# A minibinder against a bacterial (3R)-hydroxymyristoyl-[ACP] dehydratase

The starting design is a 93-residue minibinder modelled against a bacterial (3R)-hydroxymyristoyl-[ACP] dehydratase.

Target sequence: MIKSSLPPILHSDIGIDNIELRLLVAADLEYFNGHFPEQAVLPGVTQLDWAVRLGCQHFGYSEAVANLEVLKFQQLILPGQEVTLSISNNAAKGKLTFAYCDGENRYASGRIAFDSTPLSQPSDANNSGASQC

Starting binder: QLLLRRRRRPYAFPDFDVEPEDDDYLVYTFRYFDADGRIRTATRRVRKENPGGPARIDGRELLRVMREVAREENVEPSRMDELLLRRIFRLRQ

The binder's first strand runs along the target strand bearing L71, K72 and F73, with backbone hydrogen bonds from binder P14 and V18 to target G44 and L71. Its second helix lies against target I2, Y31, V45, L48, D49 and V65, and a loop carrying binder R56 and I57 meets target N67, L68 and V70.

All structures and outcomes here are computed rather than measured, with changes in binding inferred from how a predictive model rates each variant's interface. Each design is made from the running best and compared with it, and every replacement is in the binder.

## A35→Y

With A35→Y, predicted affinity is essentially unchanged. Neither alanine nor the much larger tyrosine makes steady contact with the target from this loop. Elsewhere, binder S78 gains a hydrogen bond to target H35 and binder L84 meets target D49, without evident benefit. The starting design remains the running best.

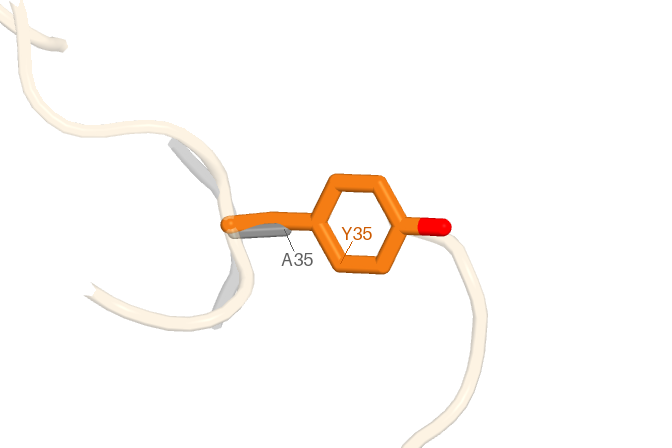
A35→Y, with no target residue near enough to draw; in the close-ups the old side chain is gray, the new one orange and target residues blue. Throughout, dashed lines are the polar contacts of just the one model drawn; the text goes by what most predictions agree on, which may be fewer bonds.

## I88→D

I88→D is expected to reduce affinity sharply. In the second helix, isoleucine rests against target L48, D49 and V65 and shares a backbone hydrogen bond with V65. With aspartate, the binder cannot be placed reliably. The likely cause is twofold: a charge is forced against nonpolar side chains, and it lies near the target's own negative D49. The replacement is dropped.

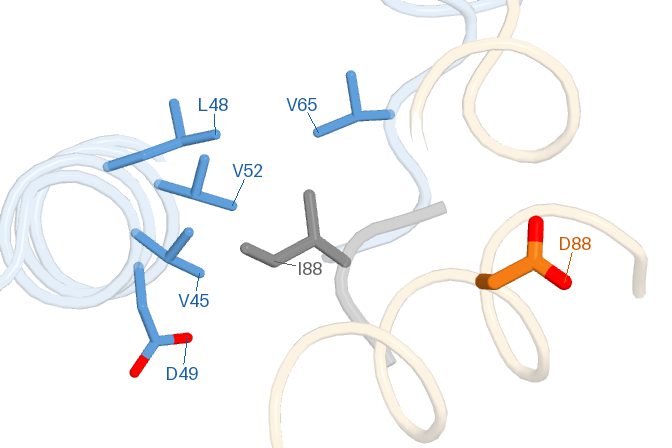
I88→D laid onto the earlier pose, with target V45, L48, D49, V52 and V65.

## A55→S

Predicted affinity holds steady with A55→S. The loop alanine only grazes target L68 and E69, and serine does the same while also brushing N67. Its hydroxyl finds no steady partner at this edge of the interface, and alanine stays.

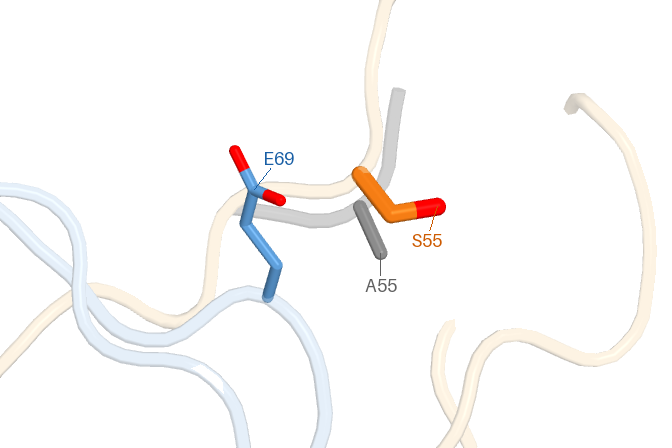
A55→S beside target E69.

## R87→Q

For R87→Q, predicted affinity is much lower. The helix arginine forms a salt bridge with target D49, despite lying close to the positive target R53. Glutamine, shorter and neutral, keeps no steady contact. The binder also shifts, and its P14, F16 and L84 lose their packing against target F36, V45 and I2, respectively. The salt bridge thus appears to help position the whole binder, and arginine is retained.

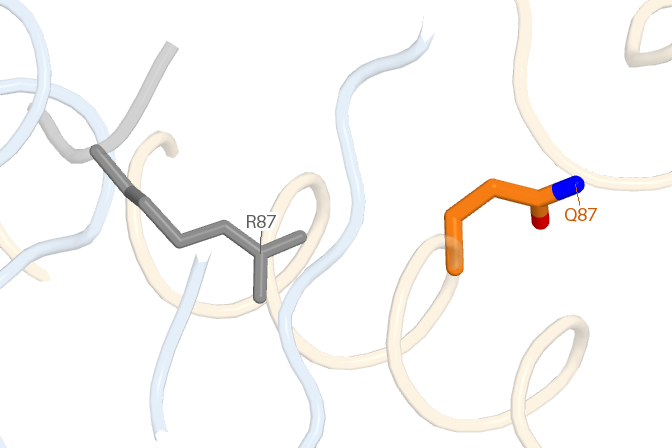
R87→Q with the old binder laid onto the new pose and no target residue near enough to draw.

## L84→F and R90→Y

Together, L84→F and R90→Y are expected to reduce affinity greatly. In the running best, L84 sits in the second helix against target I2 and V45, while R90, in the loop beyond, lies against target A64. The variant has no dependable bound arrangement. A rigid phenyl ring may crowd the space that leucine fills, or tyrosine may fit poorly where a flexible arginine lies, but the pair cannot be separated. Neither is kept.

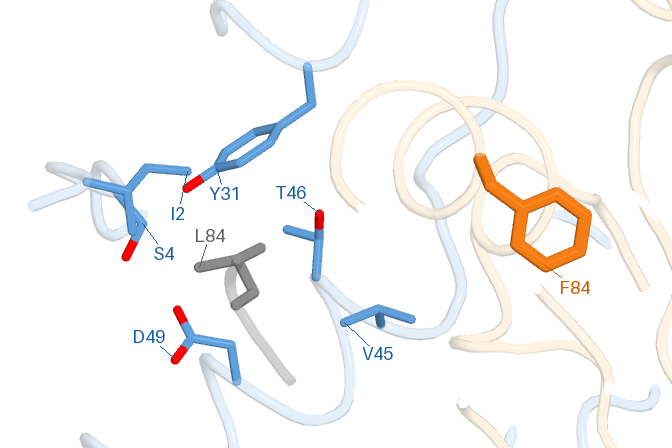
L84→F laid onto the earlier pose, with target I2, S4, Y31, V45, T46 and D49.

## L3→M

L3→M leaves predicted affinity about where it was. This exchange of one nonpolar side chain for another falls in the binder's N-terminal loop, where neither engages the target steadily. Leucine stays.

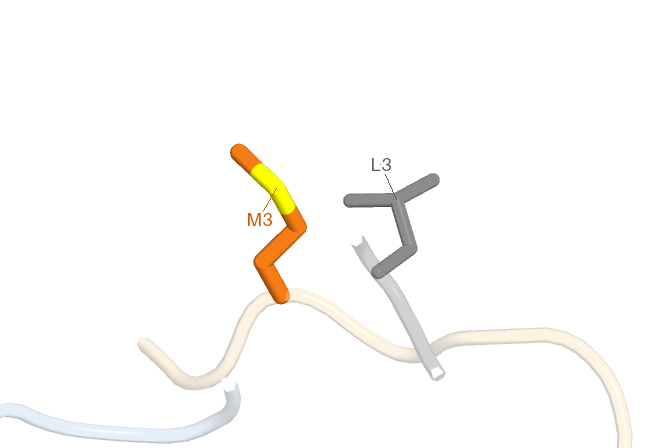
L3→M with the old binder laid onto the new pose and no target residue near enough to draw.

## F16→K

Predicted affinity is far lower after F16→K. From the first strand, phenylalanine reaches a hydrophobic patch formed by target V45, L71 and F73. With lysine, the model finds no convincing placement for the binder. Lysine lacks the ring's broad nonpolar face, and burying its charge here would probably cost hydration with no ion pair in return. Phenylalanine is retained.

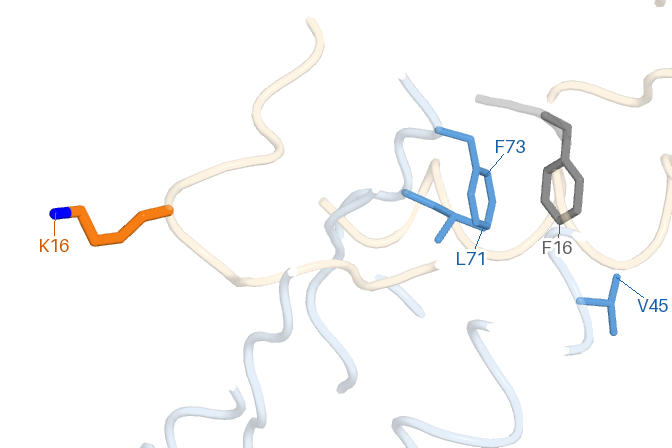
F16→K laid onto the earlier pose, with target V45, L71 and F73.

## P10→I

P10→I makes no appreciable difference to predicted affinity. Neither residue has a lasting target contact from this loop, and removing proline's restraint on the backbone has no evident consequence. The running best is unchanged.

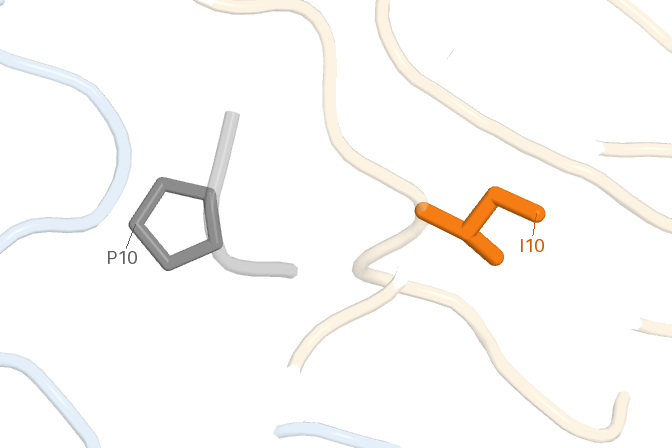
P10→I with the old binder laid onto the new pose and no target residue near enough to draw.

## R5→L and D36→T

The pair R5→L and D36→T is neutral for predicted affinity. One positive and one negative charge disappear, both from loop positions without steady target contact before or after. Neither replacement is carried forward.

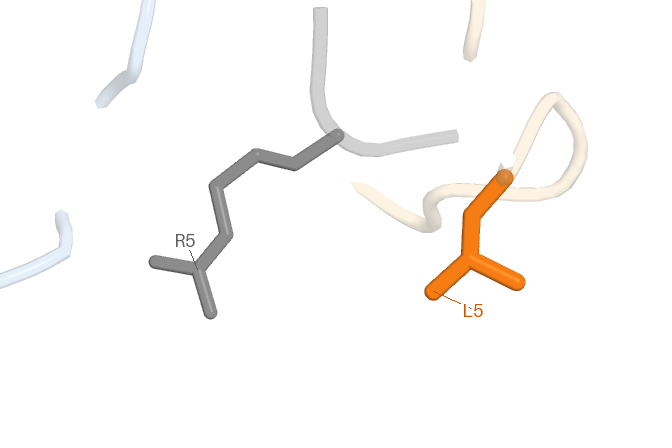
R5→L with the old binder laid onto the new pose and no target residue near enough to draw.

## R31→K

With R31→K, predicted affinity stays much the same. Arginine in the second strand just reaches target F73, and lysine lightly touches F73 and Q74. The charge is conserved and the contacts remain marginal, which may explain the indifference. Arginine stays.

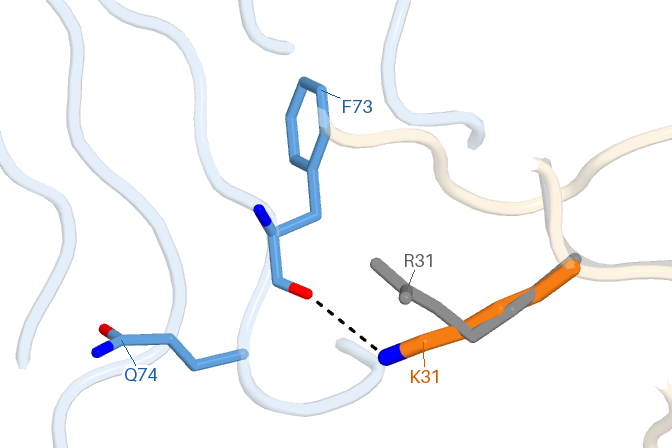
R31→K beside target F73 and Q74.

## L2→I and L85→E

Combining L2→I with L85→E is expected to reduce affinity. Binder position 2, in a loop, has no steady target contact in either form. Binder L85, in the second helix, rests on target V45, and glutamate gives up that contact.

The binder shifts: its M80 reaches target P43 and V45 and its L83 reaches V45, while its I57, D81 and L84 part from target V70, V45 and I2, respectively. A carboxylate next to a hydrophobic surface is the more plausible cause of the loss, though it is not tested alone. Both replacements are dropped.

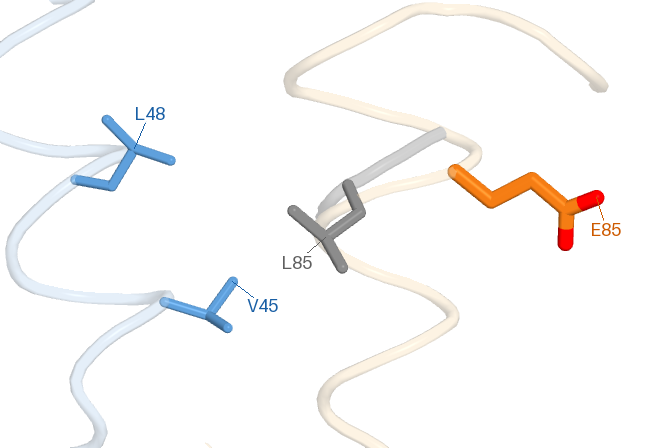
L85→E with target V45 and L48.

## D17→Y and R90→V

Predicted affinity is much lower when D17→Y accompanies R90→V. D17, in the first strand, lies against target K72 and hydrogen-bonds to the backbone of target F73, while R90 contacts target A64. No reliable pose emerges for the variant.

Tyrosine probably cannot reproduce the short aspartate's hydrogen bond, and it removes a negative charge beside a lysine. However, both designs that replace R90 fare badly, so the loss of that arginine could also be responsible. The starting design is still the running best.

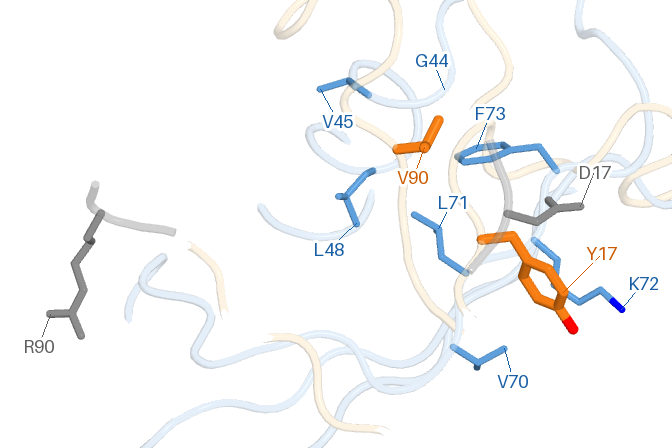
D17→Y and R90→V laid onto the earlier pose, with target residues including L71, K72 and F73.

## Y11→R and M80→R

Y11→R with M80→R is expected to enhance affinity. The loop tyrosine packs against target F36, which R11 only skims. In the second helix, methionine lies against target Y31, whereas R80 lightly touches a wider region: target I2, K3, S4, E30 and Y31. Binder I57 gains contact with target E69, and binder L84 loses target I2.

A positive charge near target E30 may help, but such faint contacts do not establish a cause or single out either arginine. This design becomes the running best, with both replacements carried forward.

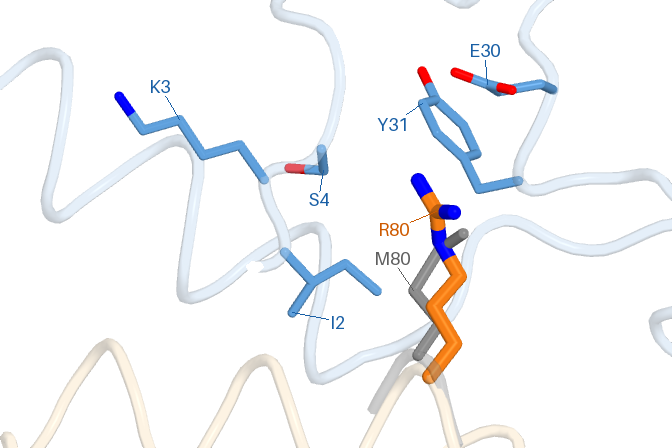
M80→R with target I2, K3, S4, E30 and Y31.

## R11→Q

Following R11→Q, predicted affinity is about level with the running best. Glutamine settles against target F36 and P37, where arginine only brushes F36. Binder L84 gains target S4, while binder A12 loses target F36. Position 11 therefore seems not to need a positive charge, though R11 remains in the running best.

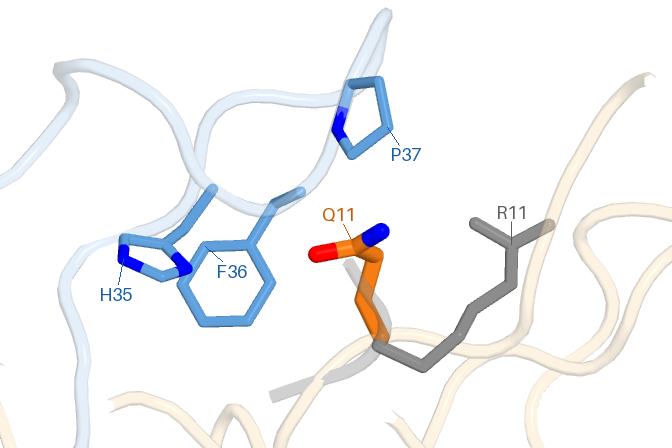
R11→Q with target H35, F36 and P37.

## P14→I

Predicted affinity is higher with P14→I. At this first-strand position, isoleucine preserves the backbone hydrogen bond to target G44 but loses proline's packing against target F36. The gains lie elsewhere: binder R7 forms a salt bridge with target E38, binder R31 hydrogen-bonds to the backbone of target Q74, and binder F33 meets target V41. Binder I57 loses target E69.

Beta-branched isoleucine generally suits a strand better than proline, so it may help by letting the surrounding structure settle against the target. This design becomes the running best.

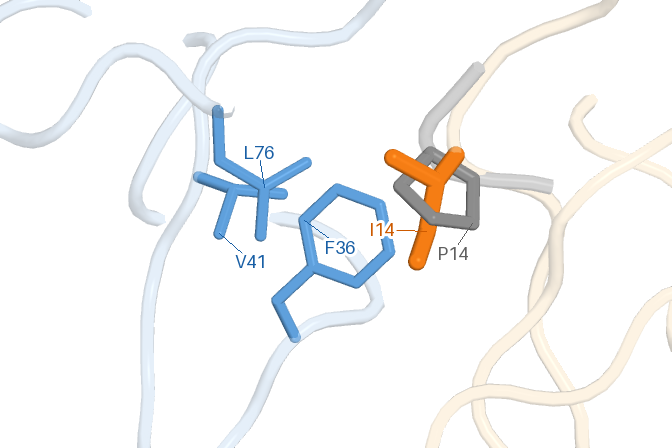
P14→I with target F36, V41 and L76.

## Q1→E and D58→S

Q1→E and D58→S together bring no real change in predicted affinity. Both are in loops. Position 1 makes no steady target contact either way, while S58 grazes target A66 and N67, which aspartate does not steadily reach. Binder R87 gains a hydrogen bond to target S4, and binder R7 loses its salt bridge with target E38. Neither replacement is kept.

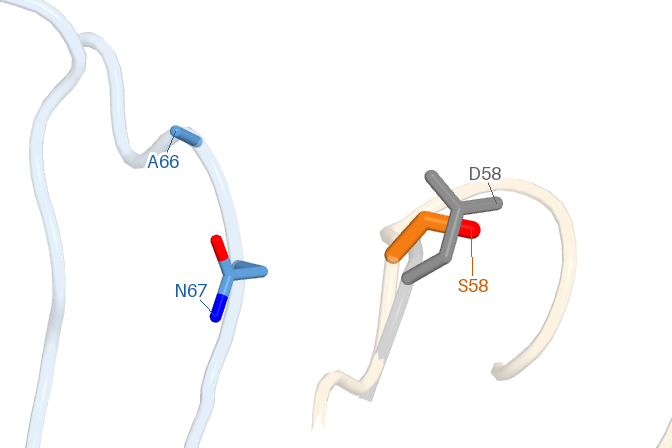
D58→S beside target A66 and N67.

## The overall best design

The best design carries Y11→R, P14→I and M80→R. Its predicted affinity is much higher than that of the starting design, and its interface is modelled with confidence.

Final binder: QLLLRRRRRPRAFIDFDVEPEDDDYLVYTFRYFDADGRIRTATRRVRKENPGGPARIDGRELLRVMREVAREENVEPSRRDELLLRRIFRLRQ

In this complex, binder R80 forms a salt bridge with target E30, hydrogen-bonds to the backbone of target K3 and packs against target I2 and Y31. Binder R7 and R9 both pair with target E38.

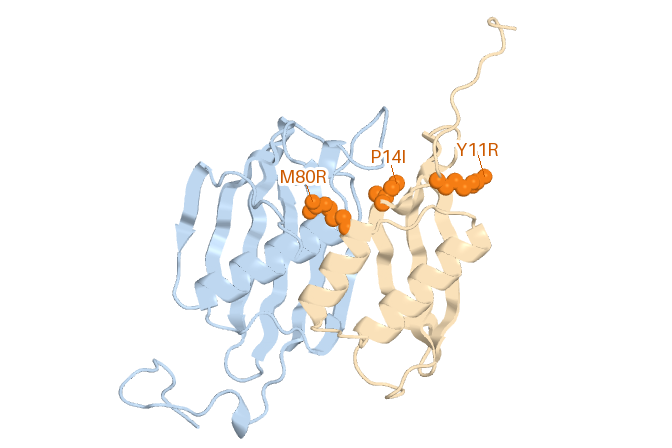
The whole final complex, with the target pale blue, the binder pale orange and side chains that differ from the start as orange spheres.

## What this target wants from a binder

The predictions favor a strand running along target L71 to F73, with strand-friendly isoleucine over proline at binder position 14 and an aromatic side chain such as phenylalanine at 16. They also favor a helix offering aliphatic side chains at 84, 85 and 88 to target I2, V45, L48 and V65, with arginine at 87 pairing with target D49. Arginine at 80 suits target E30, although its contribution is not isolated. Binder D17 and R90, like L84 and L85, are worth preserving on the weaker evidence of paired replacements.

The predictions disfavor charges on the hydrophobic contacts at binder positions 16 and 88, and probably 85, as well as loss of the salt bridge at 87. Loop positions that scarcely meet the target tolerate the replacements tried but offer no predicted gain.